User: The target is a TraR/DksA family transcriptional regulator from the Patescibacteria group.

Target sequence: MAIPKDKLAELKETLLQEKERIQKNIKVLSKNMDFGDSPGMNNEEADESEETANELATIETLKDRVDNIDSALEKMAAGTYGVCDNCKGDIELELLEANPESAVCKKCKD

Starting nanobody, numbered sequentially: QVQLVESGGGLVQAEGSLRLSCLVSGDIFDSNSMGWYRQAPGKQREFVARINHRGGLEYADSVRGRFTISKDNSKKTLYLQMGSLQPEDTAVYYCRLLYYDDYWGQGTQVTVSS

Structure prediction before any mutation:
């Protein structure tokens, strides 16, 4: 099903805003980690190591989201947004409205 | 400050090959999503290829099977190997890094003659 032009513009704006928010978060989290210069470089302490691992995992998840958002935006520019990566059918509009970066339709996510 | 410097462009005959390089200054090379984009005269910039932060590869349909993206972490360099070049591949090619902000290079011209 074709996505209405005004809906597509709304989804694009949502993706751009979310991308900017996520990129700012990655920047902040990356600076807070201070690779190689923390007094906690005596780093055998379990609590500091666990918090560092949690922060790294959060950053990696945010990077996944940026990649997904960029792919969605590139598909919009190419005219292929809303096509399921798995089955090549249409992604449900309600799924795209809930999560504009979706790349797989509801049926294929099962 | 992060800088991206593309090189390797030039004039090549159809069906020829080129390898583009992008040298990344700064210490964020290893953990970024990186890619190549291109812009032909009078057209919008379009996606060509990307390596995501987990090493996954993505290609535009128009270049799949002909172009190969790769990187060399020790040299802080992203590559685009372009084969079976056609006149429609003529464009300025841009290197891009993604995560904190969008970082773009200044571009390198690729011209494919018939």
């Amino acid at each position: 099903m074709a996505i209405p032009k005004d809906k597509l513009a709304e989804l694009k704006e949502t993706l751009l805003q979310e991308k900017e928010r996520i990129q700012k978060n990655i920047k902040v989290l990356s600076k807070n980690m201070d690779f190689g210069d923390s007094p906690g470089m005596n780093n055998e302490e379990a609590d500091e190591s666990e918090e560092t691992a949690n922060e790294l995992a959060t950053i990696e998840t945010l990077k996944d989201r940026v990649d997904n958002i960029d792919s969605a935006l590139e598909k919009m520019a190419a005219g292929t947004y809303g096509v399921c990566d798995n089955c090549k059918g249409d992604i449900e509009l309600e799924l795209l409205e809930a999560n504009p970066e979706s790349a797989v339709c509801k049926k294929c996510k099962d | 400050q992060v800088q991206l410097v593309e090189s390797g462009g030039g004039l090549v005959q159809a069906e020829g090959s080129l390898r583009l390089s992008c040298l990344v200054s700064g210490d964020i090379f290893d953990s970024n999503s990186m890619g190549w984009y291109r812009q032909a005269p009078g057209k919008q910039r379009e996606f060509v290829a990307r390596i995501n932060h987990r090493g996954g590869l993505e290609y535009a349909d128009s270049v799949r099977g002909r172009f190969t993206i790769s990187k060399d972490n020790s040299k802080k360099t992203l590559y685009l190997q372009m084969g079976s070049l056609q006149p429609e591949d003529t464009a300025v090619y841009y290197c891009r890094l993604l995560y904190y902000d969008d970082y773009w290079g200044q571009g390198t011209q690729v011209t494919v003659s018939s």

Model: All structures and outcomes here are computational predictions, untested by experiment.

User: What does Tyr99→Leu in the binder's CDR3 do?

Model: It is predicted to be neutral. Tyrosine rests against target Ile26 and Lys63, whereas leucine only grazes target Gln23 and Lys63. Binder Asn32 gains a hydrogen bond to that lysine, which may offset the lost packing. The starting design stays.

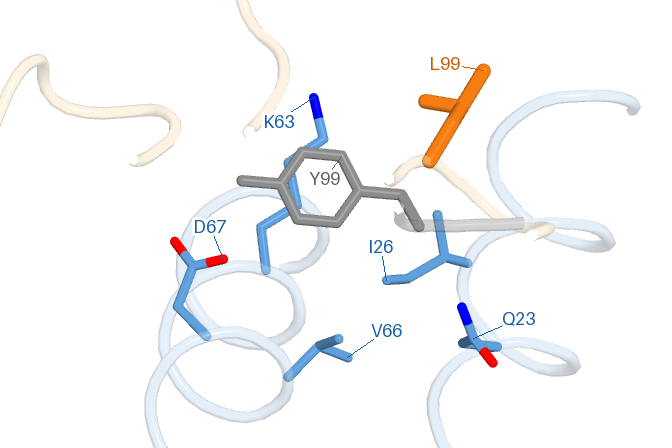
Tyr99→Leu near target Gln23, Ile26 and Lys63, with the old side chain gray, the new one orange and target residues blue. Each close-up shows one of several predicted models, with close polar atoms joined by dashes; a bond that most other predictions lack is treated as absent in the text.

User: And Arg96→Lys, also in CDR3?

Model: Predicted affinity rises, making this mutant the best design so far. Arginine forms salt bridges with target Asp70 and Glu74. Lysine keeps only the bridge to Asp70 and still lies near the target's positive Lys19, so the contacts do not explain the gain.

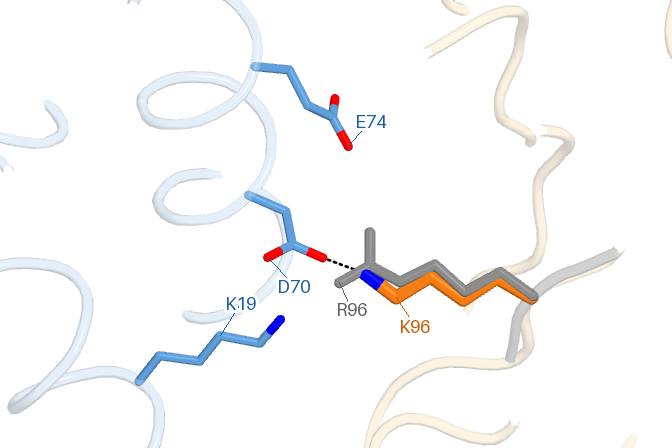
Arg96→Lys with target Lys19, Asp70 and Glu74.

User: What about adding Ser31→Gly in CDR1 and Tyr100→Met in CDR3?

Model: The modelled interface improves, and both substitutions carry forward. Position 31 bonds to target Lys63 through its backbone, which glycine can still do. Methionine's flexible, nonpolar chain keeps tyrosine's packing against target Ile26 and Lys27 but leaves target Ser30, which now hydrogen-bonds to binder Tyr99. Neither substitution can be credited alone.

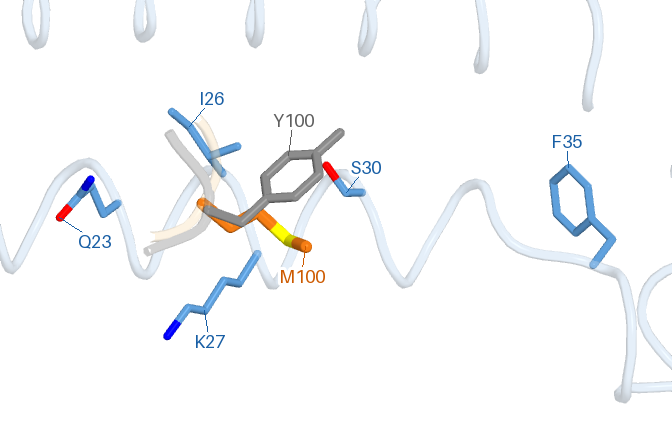
Tyr100→Met beside target Ile26, Lys27 and Ser30.

User: How does Leu98→Thr in CDR3 fare?

Model: It outperforms in silico and becomes the best design so far. Leucine lies against target Val66 and Asp70, while threonine only brushes them and target Gln23. A compact side chain may fit more easily beside the charged aspartate, though no new bond accounts for the gain.

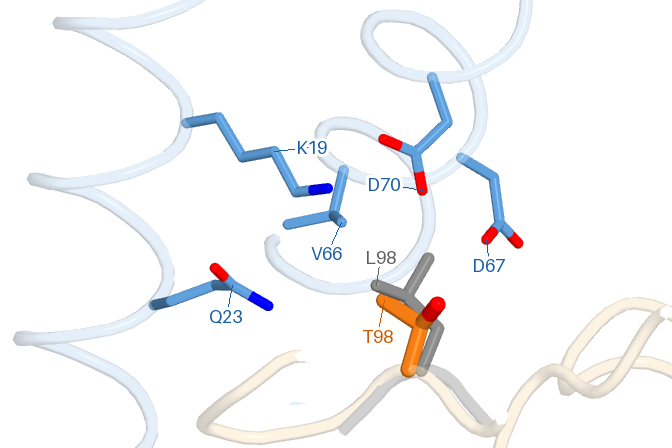
Leu98→Thr among target Gln23, Val66 and Asp70.

User: What happens next door with Tyr99→Asp?

Model: Predicted affinity falls, so Tyr99 stays. The backbone hydrogen bond to target Gln23 survives, but the packing against target Ile26 and Lys63 and the bond to Ser30 disappear. A short, charged side chain seems a poor replacement for a ring covering nonpolar surface.

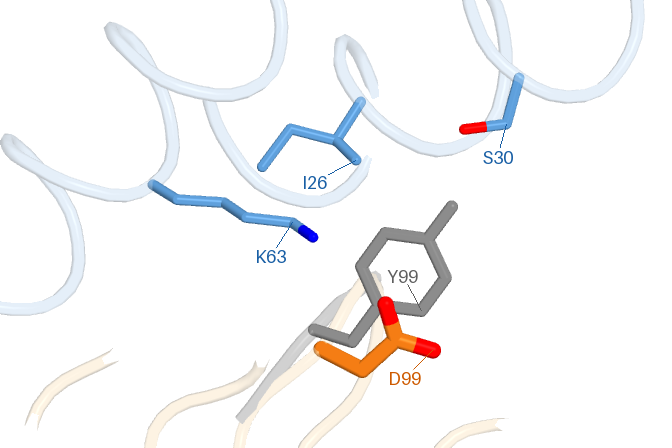
Tyr99→Asp with target Ile26, Ser30 and Lys63.

User: And Gly31→Ala together with Met100→Asn?

Model: That brings a large predicted loss, and neither is kept. Alanine retains the backbone bond to target Lys63, and asparagine still meets target Ile26 and Lys27. However, the binder shifts: its Asn32 loses the bond to target Lys63, and its His53 loses those to target Glu60 and the Asp64 backbone. Either substitution, or both, could be responsible.

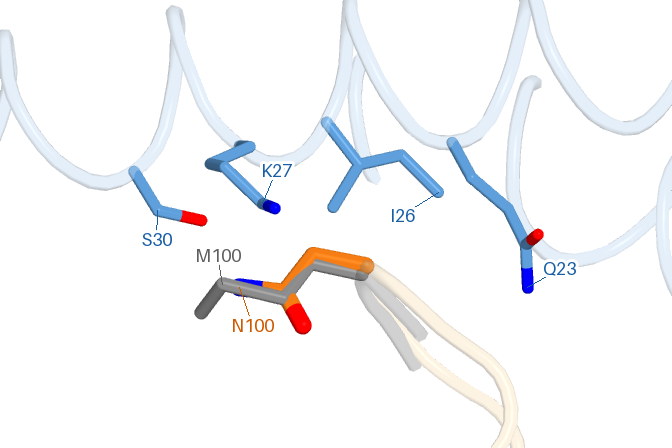
Met100→Asn near target Ile26 and Lys27.

User: What about His53→Glu with Glu58→His, both in CDR2?

Model: The modelled interface deteriorates, so the pair is dropped. His53 hydrogen-bonds to target Glu60 and Asp64; glutamate loses those bonds and puts a negative charge near Asp64. Position 58 trades its bond to target Ser71 for a faint contact with Asp67. Binder Arg50 and Asn52 engage target Asp67 as binder Ser33 lets go, and binder Tyr37 stops packing against target Glu74. Repulsion at 53 is a plausible cause, but it is not isolated here.

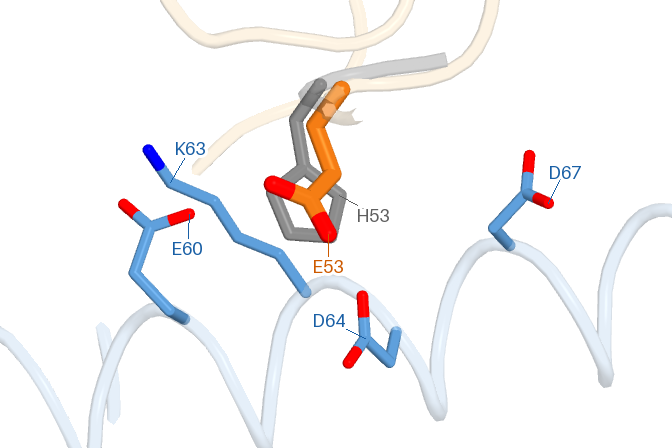
His53→Glu amid target Glu60, Lys63, Asp64 and Asp67.

User: What does Asp101→Tyr do in CDR3?

Model: Predicted affinity holds steady, and Asp101 remains. Its salt bridge with target Lys27 gives way to a hydrogen bond and packing against the same lysine, perhaps an even exchange.

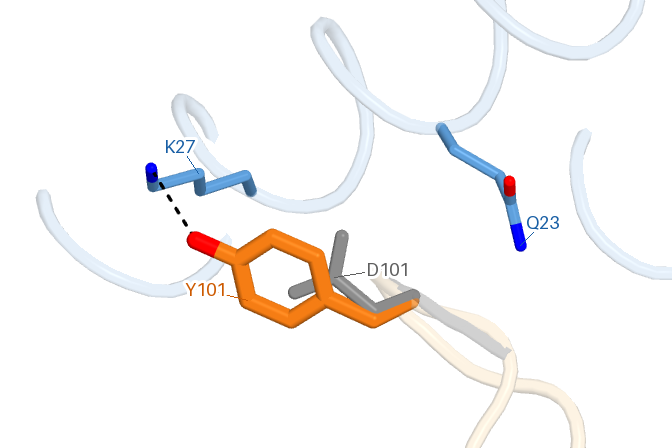
Asp101→Tyr beside target Gln23 and Lys27.

User: How about His53→Tyr?

Model: This mutant underperforms in silico and is set aside. Tyrosine lies against target Glu60, Lys63 and Asp64, and its backbone bonds to Asp67, but histidine's hydrogen bonds are gone. Binder Glu58 also loses its bond to target Ser71. Aromatic packing apparently cannot replace histidine's polar fit to this acidic patch.

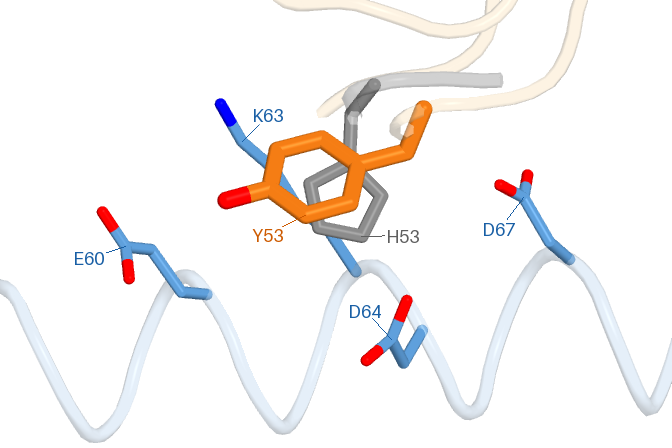
His53→Tyr with target Glu60, Lys63, Asp64 and Asp67.

User: And Thr98→His?

Model: Predicted affinity falls sharply, so threonine stays. Where threonine makes only light contact, histidine hydrogen-bonds to target Asp67 and Asp70, but binder Tyr99 loses its bond to target Ser30. The bulkier ring may disturb the loop at a cost that its new bonds cannot repay.

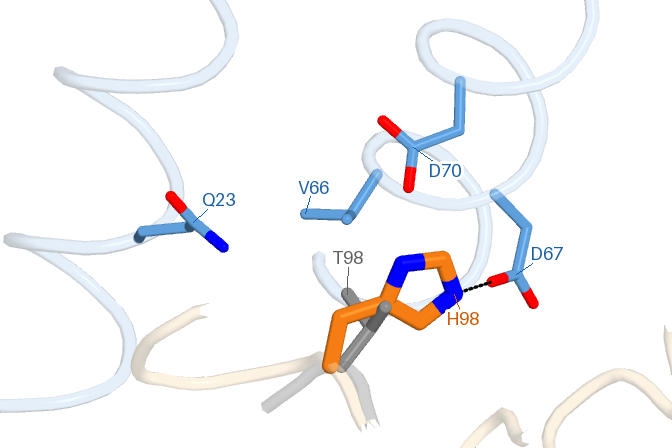
Thr98→His near target Val66, Asp67 and Asp70.

User: What comes of Asn52→Ala in CDR2?

Model: There is no clear predicted gain or loss, and Asn52 is retained. Both side chains merely skim target Asp67, suggesting that the amide contributes little.

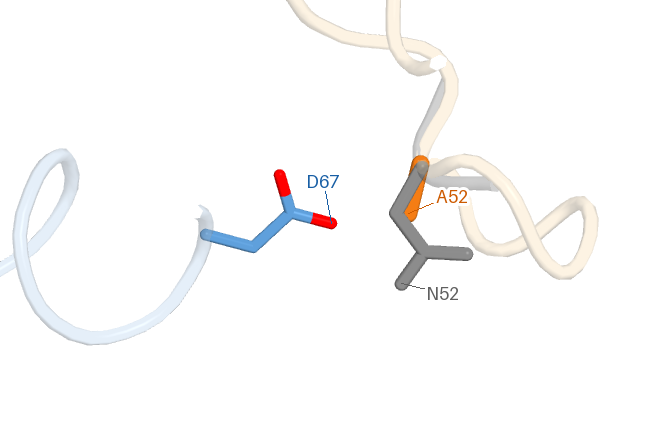
Asn52→Ala beside target Asp67.

User: How does Tyr99→His compare with the best design so far?

Model: It is predicted to be deleterious and is not adopted. Histidine keeps the backbone bond to target Gln23 but loses tyrosine's contacts with target Ile26, Ser30 and Lys63. Since leucine is tolerated in the starting design, nonpolar character may matter more here than having a ring.

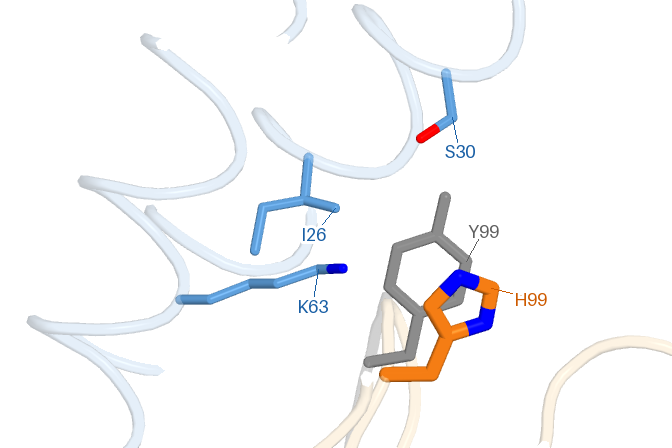
Tyr99→His among target Ile26, Ser30 and Lys63.

User: What about His53→Ser?

Model: The result is a predicted loss, so His53 stays. Serine bonds to target Asp67 through both backbone and side chain but gives up target Glu60, Lys63 and Asp64, probably because it is too short. Binder Glu58 loses its bond to target Ser71, although binder Asp102 is no longer close to the like-charged target Asp70.

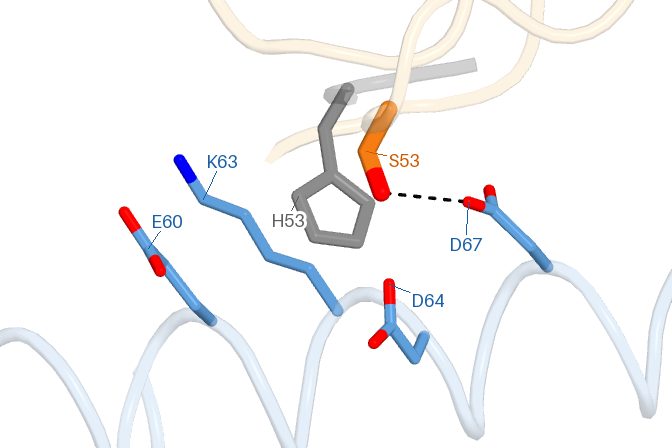
His53→Ser near target Glu60, Asp64 and Asp67.

User: And reversing a charge with Asp101→Arg?

Model: The mutant performs about equally in silico and is not carried forward. The salt bridge to target Lys27 vanishes, leaving arginine scarcely in contact with target Gln23, and binder Glu58 loses its bond to target Ser71. Neither interaction appears essential.

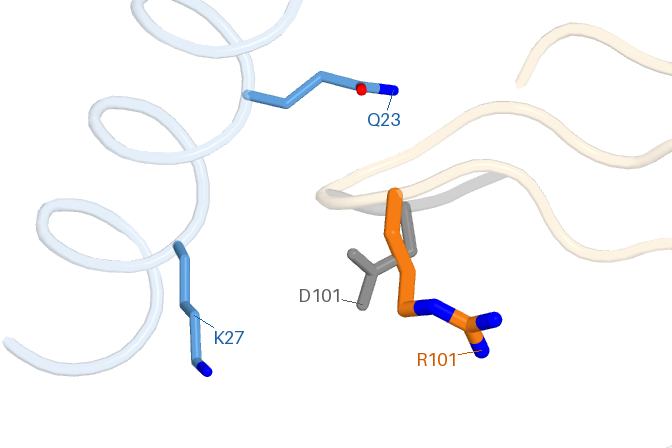
Asp101→Arg with target Gln23 and Lys27.

User: What do Asn52→Lys and Asp101→Glu do together?

Model: The pair is predicted to be neutral, leaving the best design so far unchanged. Lysine rests against target Asp67 more fully than asparagine does, while glutamate loses the bridge to target Lys27 and only grazes Gln23. The effects could cancel, or both could be small.

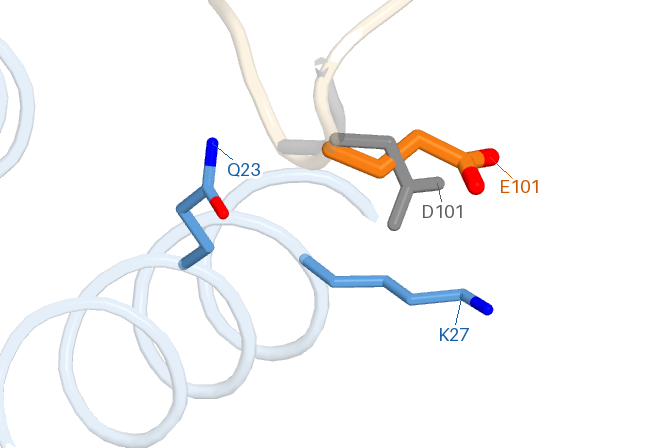
Asp101→Glu near target Gln23 and Lys27.

User: And Asp101→Gln?

Model: Predicted affinity is essentially unchanged, so aspartate remains. Glutamine brushes target Gln23 instead of pairing with Lys27, and binder Glu58 again loses its bond to target Ser71. Position 101 seems indifferent to charge.

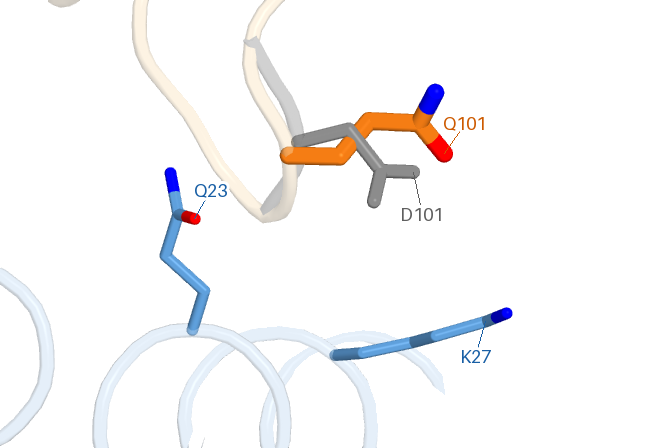
Asp101→Gln alongside target Gln23 and Lys27.

User: What happens with Thr98→Asn?

Model: The modelled interface deteriorates, and Thr98 is kept. Asparagine replaces threonine's light contacts with a hydrogen bond to target Asp70, which does not explain a loss. With leucine and histidine also trailing threonine, a small, branched shape may count for more than added contact.

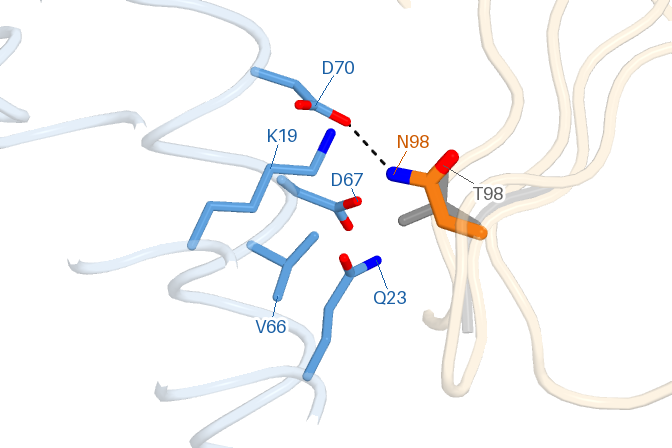
Thr98→Asn with target Val66, Asp67 and Asp70.

User: How about Tyr99→His combined with Asp102→Leu in CDR3?

Model: This mutant underperforms by a wide margin in silico and is discarded. It cannot be placed reliably on the target, so its contacts are unknown. Besides what Tyr99 provides, it gives up the carboxylate that forms a salt bridge with target Lys19 and a hydrogen bond with Gln23. Tyr99→His alone costs less, suggesting that Asp102→Leu adds to the harm.

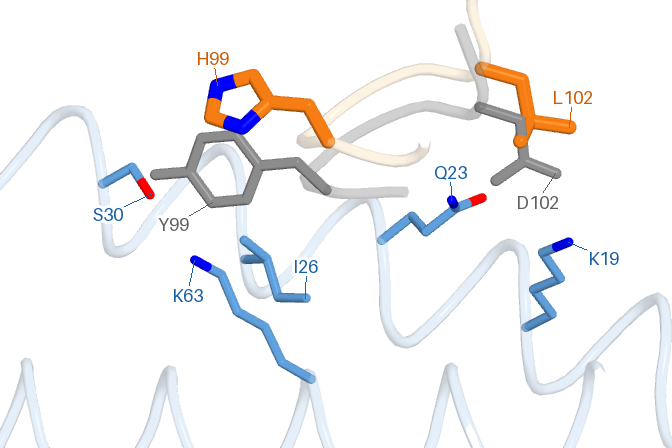
Tyr99→His and Asp102→Leu with target Lys19, Gln23, Ile26, Ser30 and Lys63.

User: What does Met100→Glu do?

Model: It is predicted to be neutral, and methionine stays. Glutamate lies against target Ile26 and Lys27 as methionine does, though binder Tyr99 loses its bond to target Ser30. The carbon portion of either side chain may supply enough packing.

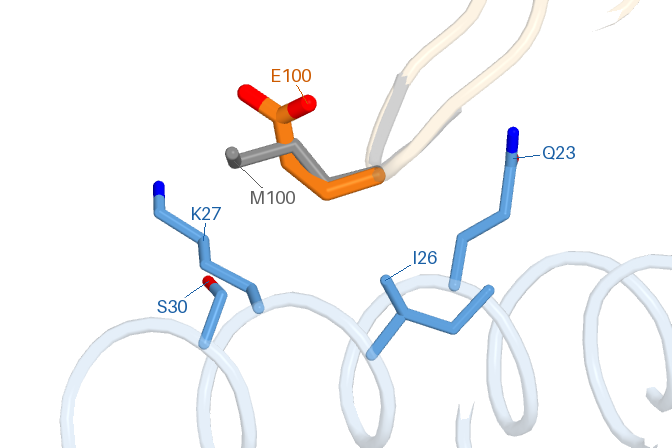
Met100→Glu beside target Ile26, Lys27 and Ser30.

User: Which design is best overall?

Model: The one carrying Ser31→Gly, Arg96→Lys, Leu98→Thr and Tyr100→Met, which shows a large predicted gain over the start and a confidently modelled interface.

Final sequence: QVQLVESGGGLVQAEGSLRLSCLVSGDIFDGNSMGWYRQAPGKQREFVARINHRGGLEYADSVRGRFTISKDNSKKTLYLQMGSLQPEDTAVYYCKLTYMDDYWGQGTQVTVSS

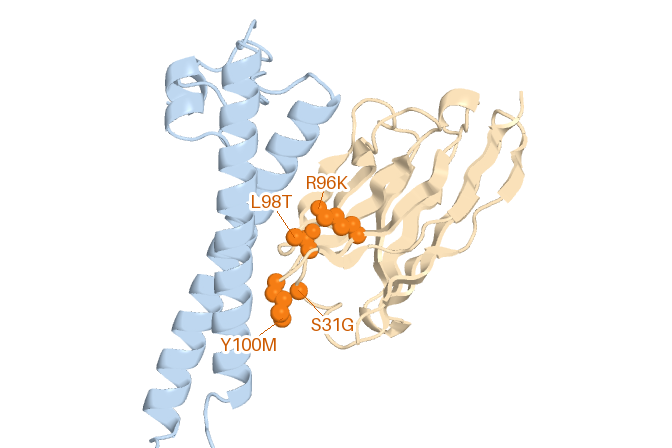
The whole final complex, with the target pale blue, the binder pale orange and side chains that differ from the start as orange spheres.

User: What does this target want from a binder?

Model: The predictions favor polar partners for the acidic residues on its helices and nonpolar cover around its Ile26. At binder position 53, histidine bonds to target Glu60 and Asp64 and does better than tyrosine or serine. At 99, tyrosine spans target Ile26 and Lys63 and does better than aspartate or histidine. Lysine is preferred to arginine at 96, facing target Asp70, and compact threonine is favored at 98. Binder Asp102 appears worth keeping opposite target Lys19.

Binder Gly31 and Met100 are favored as a pair, although glutamate also serves at 100. Positions 52 and 101 tolerate varied side chains. Binder Tyr37, Phe47 and Arg50 surround target Glu74, while binder Ser33 and Arg54 engage target Asp67 and Asp64 respectively, but no mutant tests their importance.

The predictions argue against larger side chains at 98, smaller polar ones at 99, replacing His53, and combining Ala31 with Asn100. They also caution against choosing a substitution just because it adds a hydrogen bond, since several that do so lower predicted affinity.